Nanobody design against a Gigasporaceae thioredoxin domain-containing protein

Target sequence: MVEKIEIKEPNNFDEKINDIVKNYSGKNIYVLIYGDWCPDCRNADPIINRHIEKKTNSVLVKASVGERPDISKRYVNSLYKHHSRIRLRKIPTLIKWSANQVNDKHLVENECENEKLLTEFFSD

Starting nanobody (VHH) sequence: EVQLVESGGGLVQAGDSLRLSCTASGRFSSIDAMAWFRQAPGKEREFVSVIFWDDGGTDYADSVRGRFSISADSAKNTVYLQMNSLKPEDTAVYYCAVDVYVSPSSGVSSLLEMHWGQGTQVTVSS

Predicted complex (target, then binder):
């Protein structure tokens, strides 16, 4: 069973991801940036889960962008948008979170529903 | 593999301008985006600016908006950062970053990878 951890507040991401990297040393860590309101995220979720469940030495960190962007919520999206390791452009975004913070691999939006790309993404 | 070479840093006075450049080379299919981050001593690396290769779209950190301008020469795989009206708080090592699509060894799909340069020092004296 793949361990799944949610981060619901973007402000908590850096603290929580650092703790996860320490607590799950030796496991493959994947980060999924999503929004509950996003149809592409809902479509990708079952597909991503099917692929990652084959990698039992893994942790999936599900990080919510929060509520749908509007004037009052613009700041929340900005935190992931400018994050050095995320640089969020579109959701969903699935990231192979490397321990050395180098060469993190991403799947973005419709790529997260692509069987070939998911197979390659999880193959290493 | 993928290499980034930054240049253009130096020591300047408050109010001066500098232009940084960064060229991506090596084994990749295409560039998705290039960005600048900076890190002052004892601080976390922070976002400065990004430019996307597909539409030329740009974004900036609030602290540099209106003073810094990012541009690209897509034929040379090169990004530039024009830094105007420099302030002492702009002092940092500036890092170039690139998001590239590379062909996996299998040759079947292309994944997006993020790479960093070694950094160039910018020092702004008062």
């Amino acid at each position: 069973m793949v361990e799944k951890i949610e981060i619901k507040e973007p402000n908590n991401f850096d603290e929580k991801i650092n703790d996860i990297v320490k607590n799950y040393s030796g496991k493959n860590i994947y980060v999924l940036i999503y929004g509950d309101w996003c149809p592409d995220c809902r479509n990708a979720d079952p597909i991503i889960n099917r692929h990652i469940e084959k990698k039992t030495n893994s942790v999936l960190v599900k990080a919510s962008v929060g509520e749908r962007p509007d004037i009052s919520k613009r700041y929340v999206n900005s935190l992931y948008k400018h994050h050095s390791r995320i640089r969020l452009r579109k959701i969903p975004t699935l990231i192979k979170w490397s321990a050395n913070q180098v060469n993190d691999k991403h799947l973005v939006e419709n790529e997260c529903e692509n069987e070939k790309l998911l197979t390659e993404f999880f193959s290493d | 593999e993928v290499q980034l070479v930054e240049s253009g840093g130096g020591l300047v006075q408050a109010g001066d301008s500098l232009r940084l450049s960064c060229t991506a080379s090596g084994r990749f299919s295409s560039i998705d985006a290039m960005a600048w981050f900076r890190q002052a001593p004892g601080k976390e690396r922070e976002f400065v600016s990004v430019i996307f290769w597909d539409d030329g779209g740009t974004d900036y950190a609030d602290s540099v908006r209106g003073r810094f301008s990012i541009s690209a020469d897509s034929a040379k795989n090169t990004v530039y950062l024009q830094m105007n009206s420099l302030k002492p708080e702009d002092t940092a090592v500036y890092y170039c970053a690139v998001d590239v699509y590379v062909s996996p060894s299998s040759g079947v799909s292309s994944l997006l990878e993020m790479h960093w340069g070694q950094g160039t020092q910018v020092t702004v004296s008062s």

The site took in the target's mostly basic stretch from Lys81 to Arg89, the strand from Asn103 to Val108, and helical residues including Glu111, Lys116, Leu117, Glu120 and Phe121. Residues were numbered sequentially along each chain, without an antibody numbering scheme. Nothing was measured experimentally: all structures and binding effects were computational predictions. Each variant was made from, and compared with, the best design at that point, called the template. The first template was the starting nanobody, which could not be placed on the target with confidence.

1. The first mutation was aspartate 99 to glycine, in the binder's CDR3. With no reliable pose, Asp99 had no known partner. With glycine there, the predicted association with the target deteriorated, and the template was kept. The variant could not be placed either, so no contact explained the loss of predicted binding.

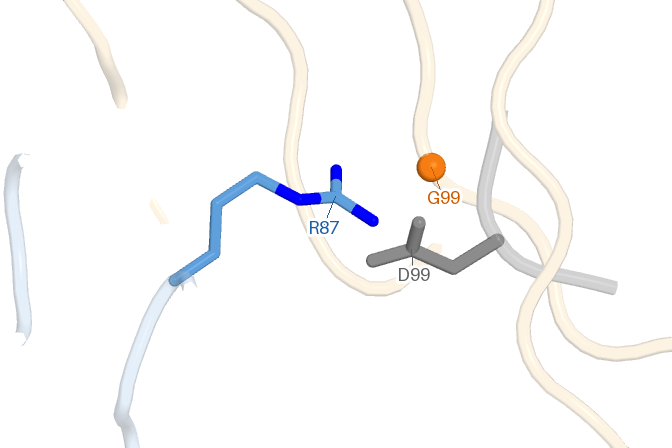
Aspartate 99 to glycine with target Arg87, showing the old side chain in gray, the new one in orange and target residues in blue. Throughout, dashed lines are the polar contacts of just the one model drawn; some don't hold up in repeat predictions, and the text doesn't count them.

2. Methionine 114, further along CDR3 and also without assignable contacts, was changed to arginine. The modelled interaction between the target and this variant suffered, and the mutation was dropped. The pose remained uncertain. An added positive charge may have been unwelcome near so many basic target residues, but no contact confirmed this.

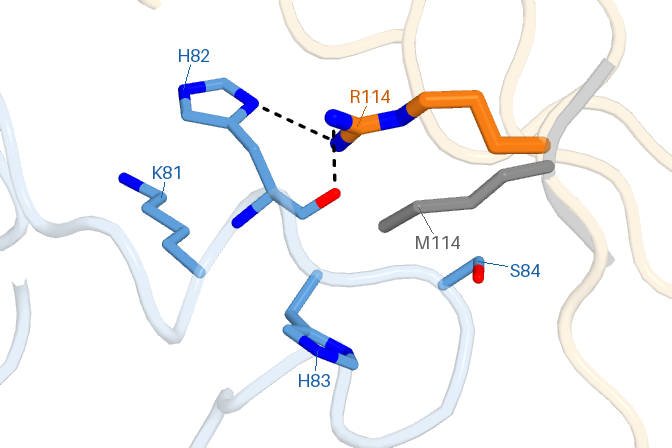
Methionine 114 to arginine, with the old binder laid onto the new pose and target Lys81, His82, His83 and Ser84 drawn.

3. Proline 104 in CDR3, whose surroundings were likewise unknown, was changed to threonine. With threonine swapped in, the nanobody ended up a stronger predicted binder and became the template. It now had a defined pose, with Thr104 resting against the target's Glu120. Proline restricts the backbone and lacks an amide hydrogen, so its removal may have let the loop adopt a shape that suited the site.

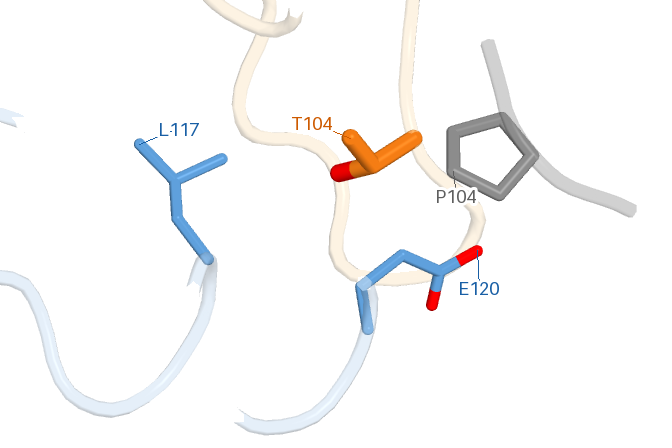
Proline 104 to threonine, with target Leu117 and Glu120.

4. Methionine 114 was changed to phenylalanine. In the new template, the methionine lay against the target's Arg85, Arg87 and His106. For this variant, the computed affinity declined sharply, and methionine stayed. The complex could no longer be modelled with confidence. A flexible, unbranched side chain can bend between such neighbours, whereas a rigid ring probably could not fit the same space.

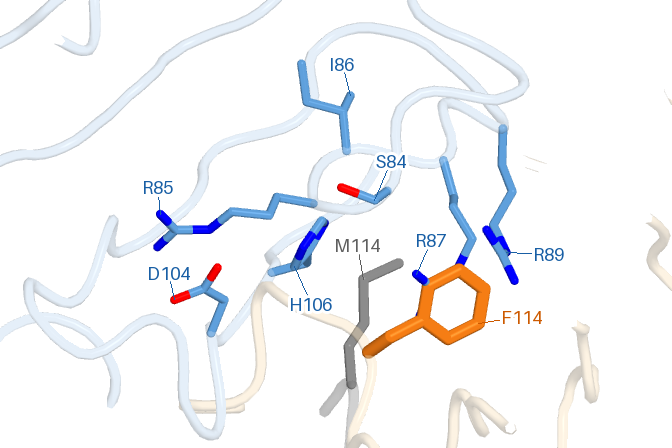
Methionine 114 to phenylalanine, with the variant laid onto the earlier design's pose and target Arg85, Arg87 and His106 among the residues drawn.

5. This variant combined valine 108 to threonine, leucine 111 to isoleucine and methionine 114 to phenylalanine, all in CDR3. Val108 had grazed the target's Lys116, Leu111 had leaned on Lys105 and Leu107, and Met114 had met Arg85, Arg87 and His106. With these mutations, the predicted association deteriorated badly, and none was carried forward. No dependable pose emerged. Phe114 alone had already caused a large drop, so the result said little about the other two mutations.

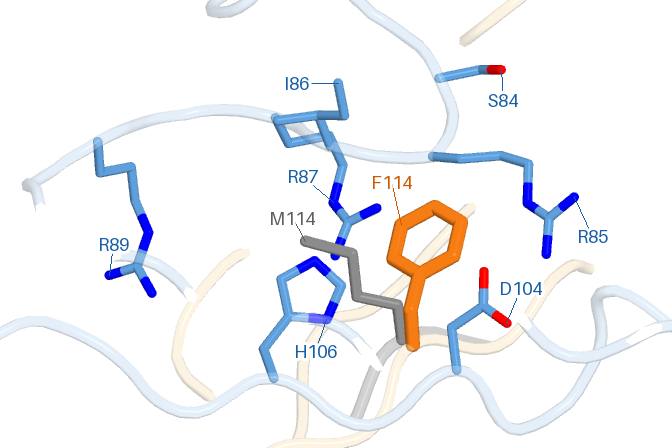
Methionine 114 to phenylalanine, with target residues including Arg85, Arg87 and His106.

6. Aspartate 99 to glycine was tried again, now on the Thr104 template, where the aspartate formed a salt bridge with the target's Arg87. The modelled interaction suffered heavily, and Asp99 was retained. The variant had no clear placement. Glycine removed the carboxylate and also loosened the backbone near the base of CDR3, and either effect could have contributed, here as in variant 1.

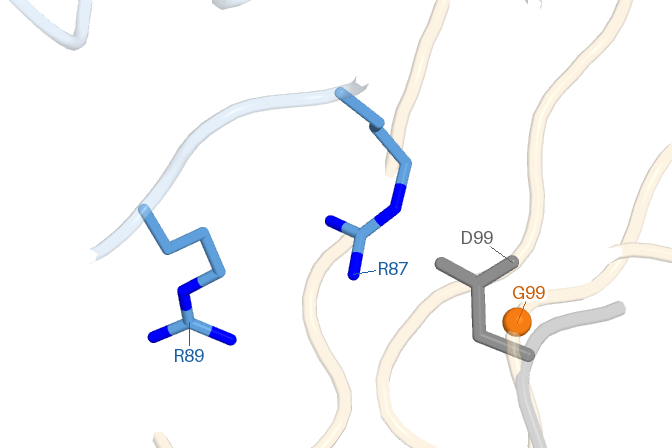
Aspartate 99 to glycine, with target Arg87 and Arg89.

7. Leucine 111 in CDR3 was changed to tyrosine. The leucine had sat against Lys105 and Leu107 of the target strand. With tyrosine swapped in, the nanobody ended up a weaker predicted binder, so the template stood. Its position on the target became uncertain. The longer ring and polar hydroxyl were probably a poor match for a partly hydrophobic spot that had accommodated leucine.

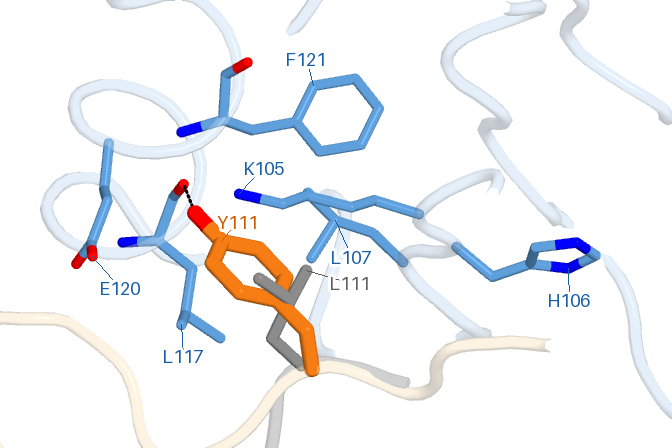
Leucine 111 to tyrosine, with target Lys105, His106, Leu107, Leu117, Glu120 and Phe121.

8. Valine 108 to threonine and methionine 114 to phenylalanine were combined with leucine 112 to methionine. Leu112, also in CDR3, had lain against the target's His106 and shared a backbone hydrogen bond with it. Val108 had brushed Lys116, and Met114 had touched Arg85, Arg87 and His106. For this variant, the predicted affinity declined steeply, and the set was discarded. Again there was no trustworthy pose, and Phe114 could have accounted for the loss by itself.

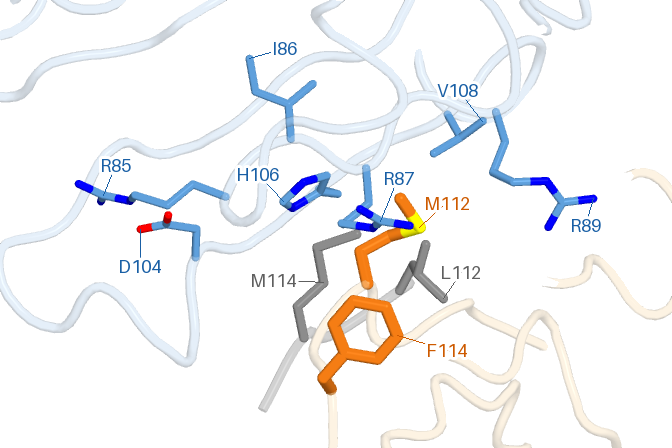
Leucine 112 to methionine and methionine 114 to phenylalanine, with target residues including Arg85, Arg87 and His106.

9. The mutations were aspartate 32 to glutamate in CDR1, aspartate 59 to glutamate in CDR2, and leucine 112 to tyrosine. Asp32 had formed a salt bridge with the target's Arg89, while Asp59 had formed one with Lys81 and hydrogen-bonded to His82. Leu112 had held His106 through backbone bonding and side-chain contact. With this combination, the computed association deteriorated, and the template was unchanged. The variant could not be positioned reliably. The glutamates kept the charge but may have reached too far, or the tyrosine may have crowded His106. These effects were not separated.

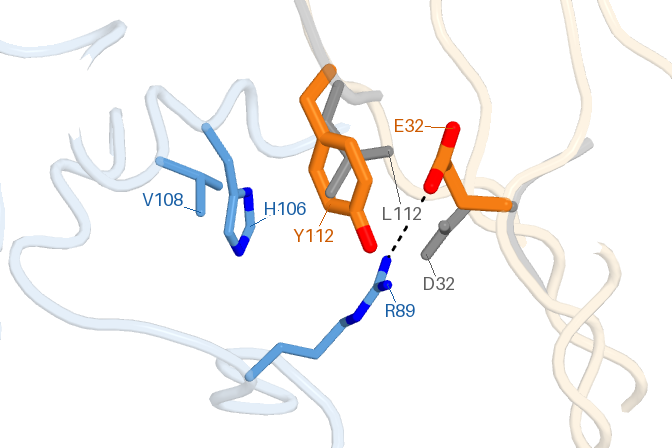
Leucine 112 to tyrosine and aspartate 32 to glutamate, with target Arg89, His106 and Val108.

10. Glutamate 113 in CDR3 was changed to aspartate. The glutamate had made only glancing contact with the target's Asp104 and Lys105. The predicted interaction with this variant suffered greatly, and Glu113 was kept. No well-defined pose remained. Such light contacts did not explain so large an effect, although the shorter side chain might have disturbed the local backbone.

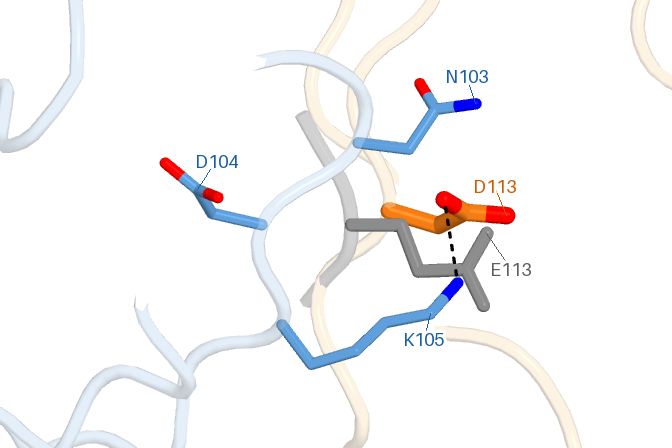
Glutamate 113 to aspartate, with target Asn103, Asp104 and Lys105.

11. This variant carried valine 108 to threonine, serine 110 to threonine and leucine 112 to methionine, all in CDR3. Val108 and Ser110 had only skimmed the target's Lys116 and Leu117, respectively, while Leu112 had been paired with His106. With these swapped in, the nanobody ended up a stronger predicted binder and replaced the template. Thr108 made a hydrogen bond to Lys116 involving the backbone, Thr110 still just reached Leu117, and Met112 preserved the backbone bond and side-chain contact with His106. Elsewhere, the binder's Met114 gained a backbone hydrogen bond with target Asn103, while its Ser105 lost a hydrogen bond to Glu120. The loop may have settled better along the target strand, though no single mutation could be credited. The result also pointed to Phe114 as the main problem in variant 8.

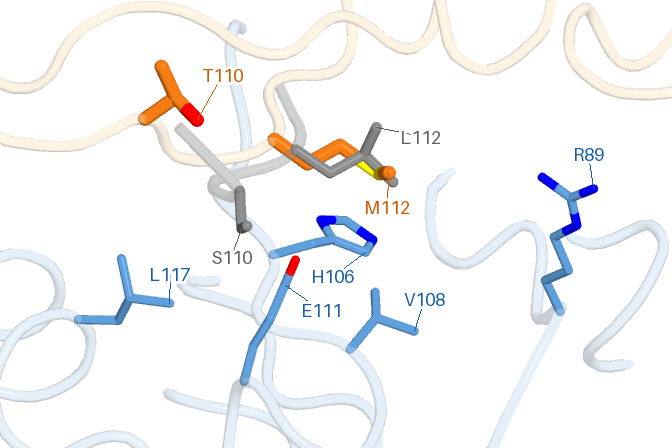
Leucine 112 to methionine and serine 110 to threonine, with target residues including His106, Val108 and Leu117.

12. Phenylalanine 52 in CDR2 was changed to glutamate. Its ring had rested against the target's Arg89. For this variant, the predicted affinity improved, and it became the template. Glu52 also lay against Arg89, without forming a salt bridge. A negative charge near the arginine probably gave a better electrostatic match while preserving the contact.

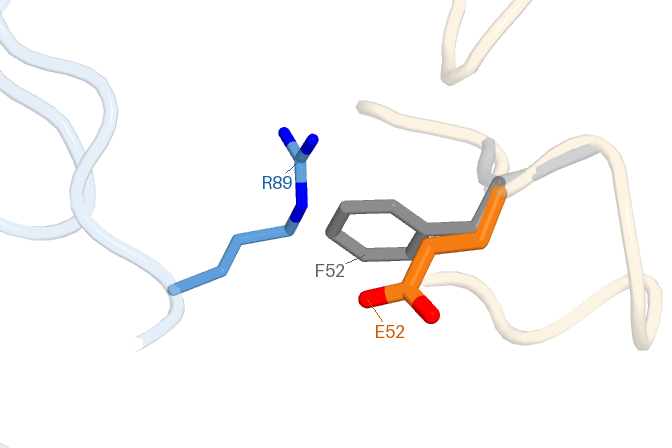
Phenylalanine 52 to glutamate, with target Arg89.

13. Methionine 114 was changed to glycine. In this template, the methionine touched the target's Arg87 and His106, and its backbone hydrogen-bonded to those of Asn103 and Asp104. With glycine, the modelled association deteriorated markedly, and the mutation was rejected. Gly114 kept no stable contact with the target, the binder shifted, and the salt bridge from its Asp59 to Lys81 disappeared. Methionine therefore seemed to help position the whole nanobody, by filling space and steadying the backbone pairing.

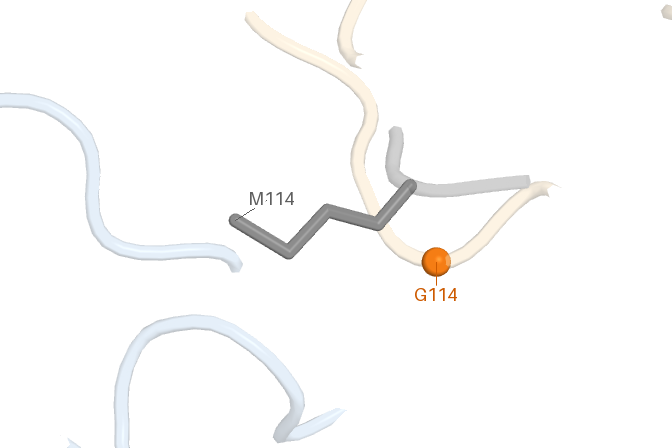
Methionine 114 to glycine, with the old binder laid onto the new pose and no target residue close enough to be drawn.

14. The mutations were aspartate 32 to threonine, aspartate 99 to glycine and threonine 108 to alanine. Asp32 had formed a salt bridge with the target's Arg89, Asp99 had bridged to both Arg87 and Arg89, and Thr108 had hydrogen-bonded to Lys116. The computed interaction suffered severely, and the template was retained. The variant had no credible pose. Two carboxylates and a hydroxyl had gone together, but Gly99 alone had been very costly in variant 6, so the other mutations' shares were unknown.

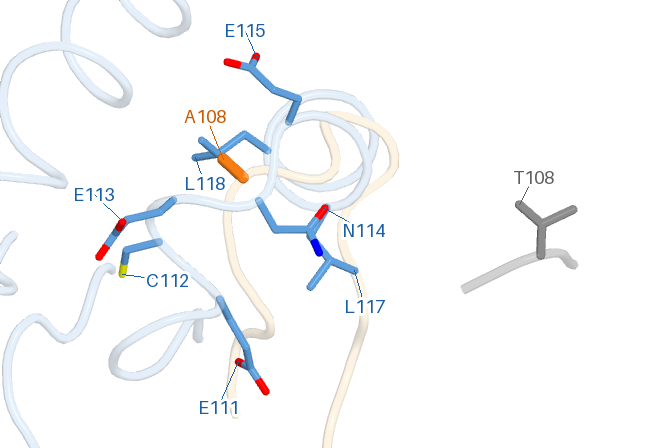
Threonine 108 to alanine, with the variant laid onto the earlier design's pose and target residues including Glu111, Glu115 and Leu117.

15. Methionine 114, still against the target's Arg87 and His106 and backbone-paired with Asn103 and Asp104, was changed to tryptophan. With tryptophan swapped in, the nanobody ended up a much weaker predicted binder, and methionine stayed. The pose could not be established. As with phenylalanine, the ring was probably too bulky and rigid. Given the arginine and glycine results as well, the position seemed to need a neutral, flexible side chain of moderate size.

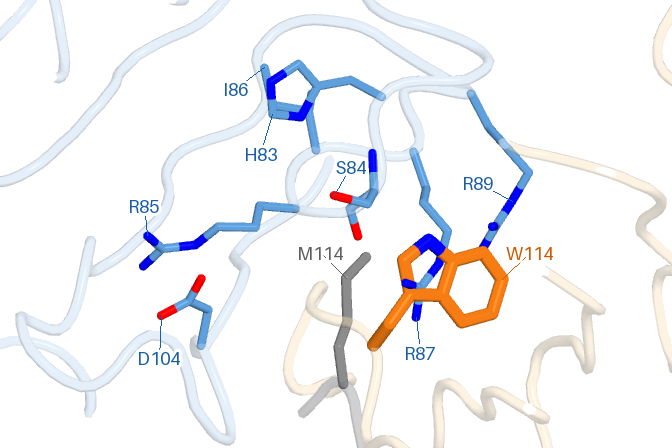
Methionine 114 to tryptophan, with the variant laid onto the earlier design's pose and target residues including Arg85, Arg87 and Asp104.

The best design overall was variant 12, which carried Glu52, Thr104, Thr108, Thr110 and Met112. Its predicted binding was far better than that of the start, although its modelled interface was only moderately confident.

Final sequence: EVQLVESGGGLVQAGDSLRLSCTASGRFSSIDAMAWFRQAPGKEREFVSVIEWDDGGTDYADSVRGRFSISADSAKNTVYLQMNSLKPEDTAVYYCAVDVYVSTSSGTSTLMEMHWGQGTQVTVSS

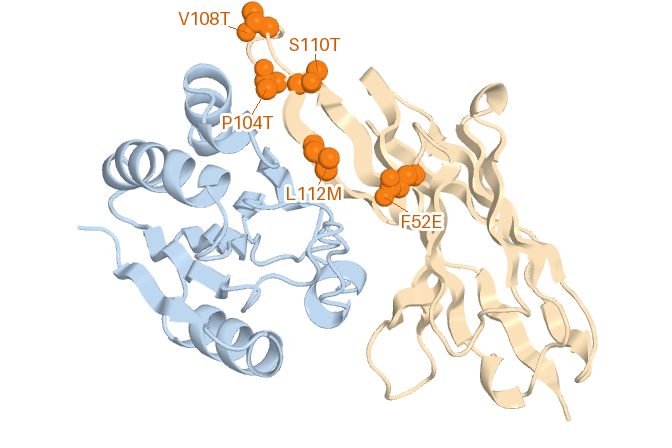
The whole final complex, with the target in pale blue, the binder in pale orange and side chains that differ from the start as orange spheres.

The predictions favored acidic binder residues facing the target's basic stretch: Asp99 at Arg87 and Arg89, Asp32 and Glu52 at Arg89, and Asp59 at Lys81 and His82. Only Asp99 and Glu52 were supported by single mutations. Along the target strand, they favored backbone pairing through the binder's Met112 and Met114, with Glu113 kept between them. The binder's Leu111 supplied an aliphatic side chain for Leu107, Leu117, Glu120 and Phe121, while its small polar Thr104 and Ser106 met Glu120, and Thr108 met Lys116.

Other contacts were never probed. The binder's framework aromatics Phe37, Phe47 and Trp116 covered the target's His82 to Ser84, its Tyr101 hydrogen-bonded to Glu111, and its His115 to Asn103. Its Glu44 sat near the like charge of target Asp14, a possible liability.

On the binder, the predictions argued against proline at 104, glycine at 99, tyrosine at 111, aspartate at 113, and arginine, glycine or an aromatic ring at 114. Overall, they favored negative charge opposite the target's arginines and a CDR3 with flexible, nonaromatic side chains along its strand.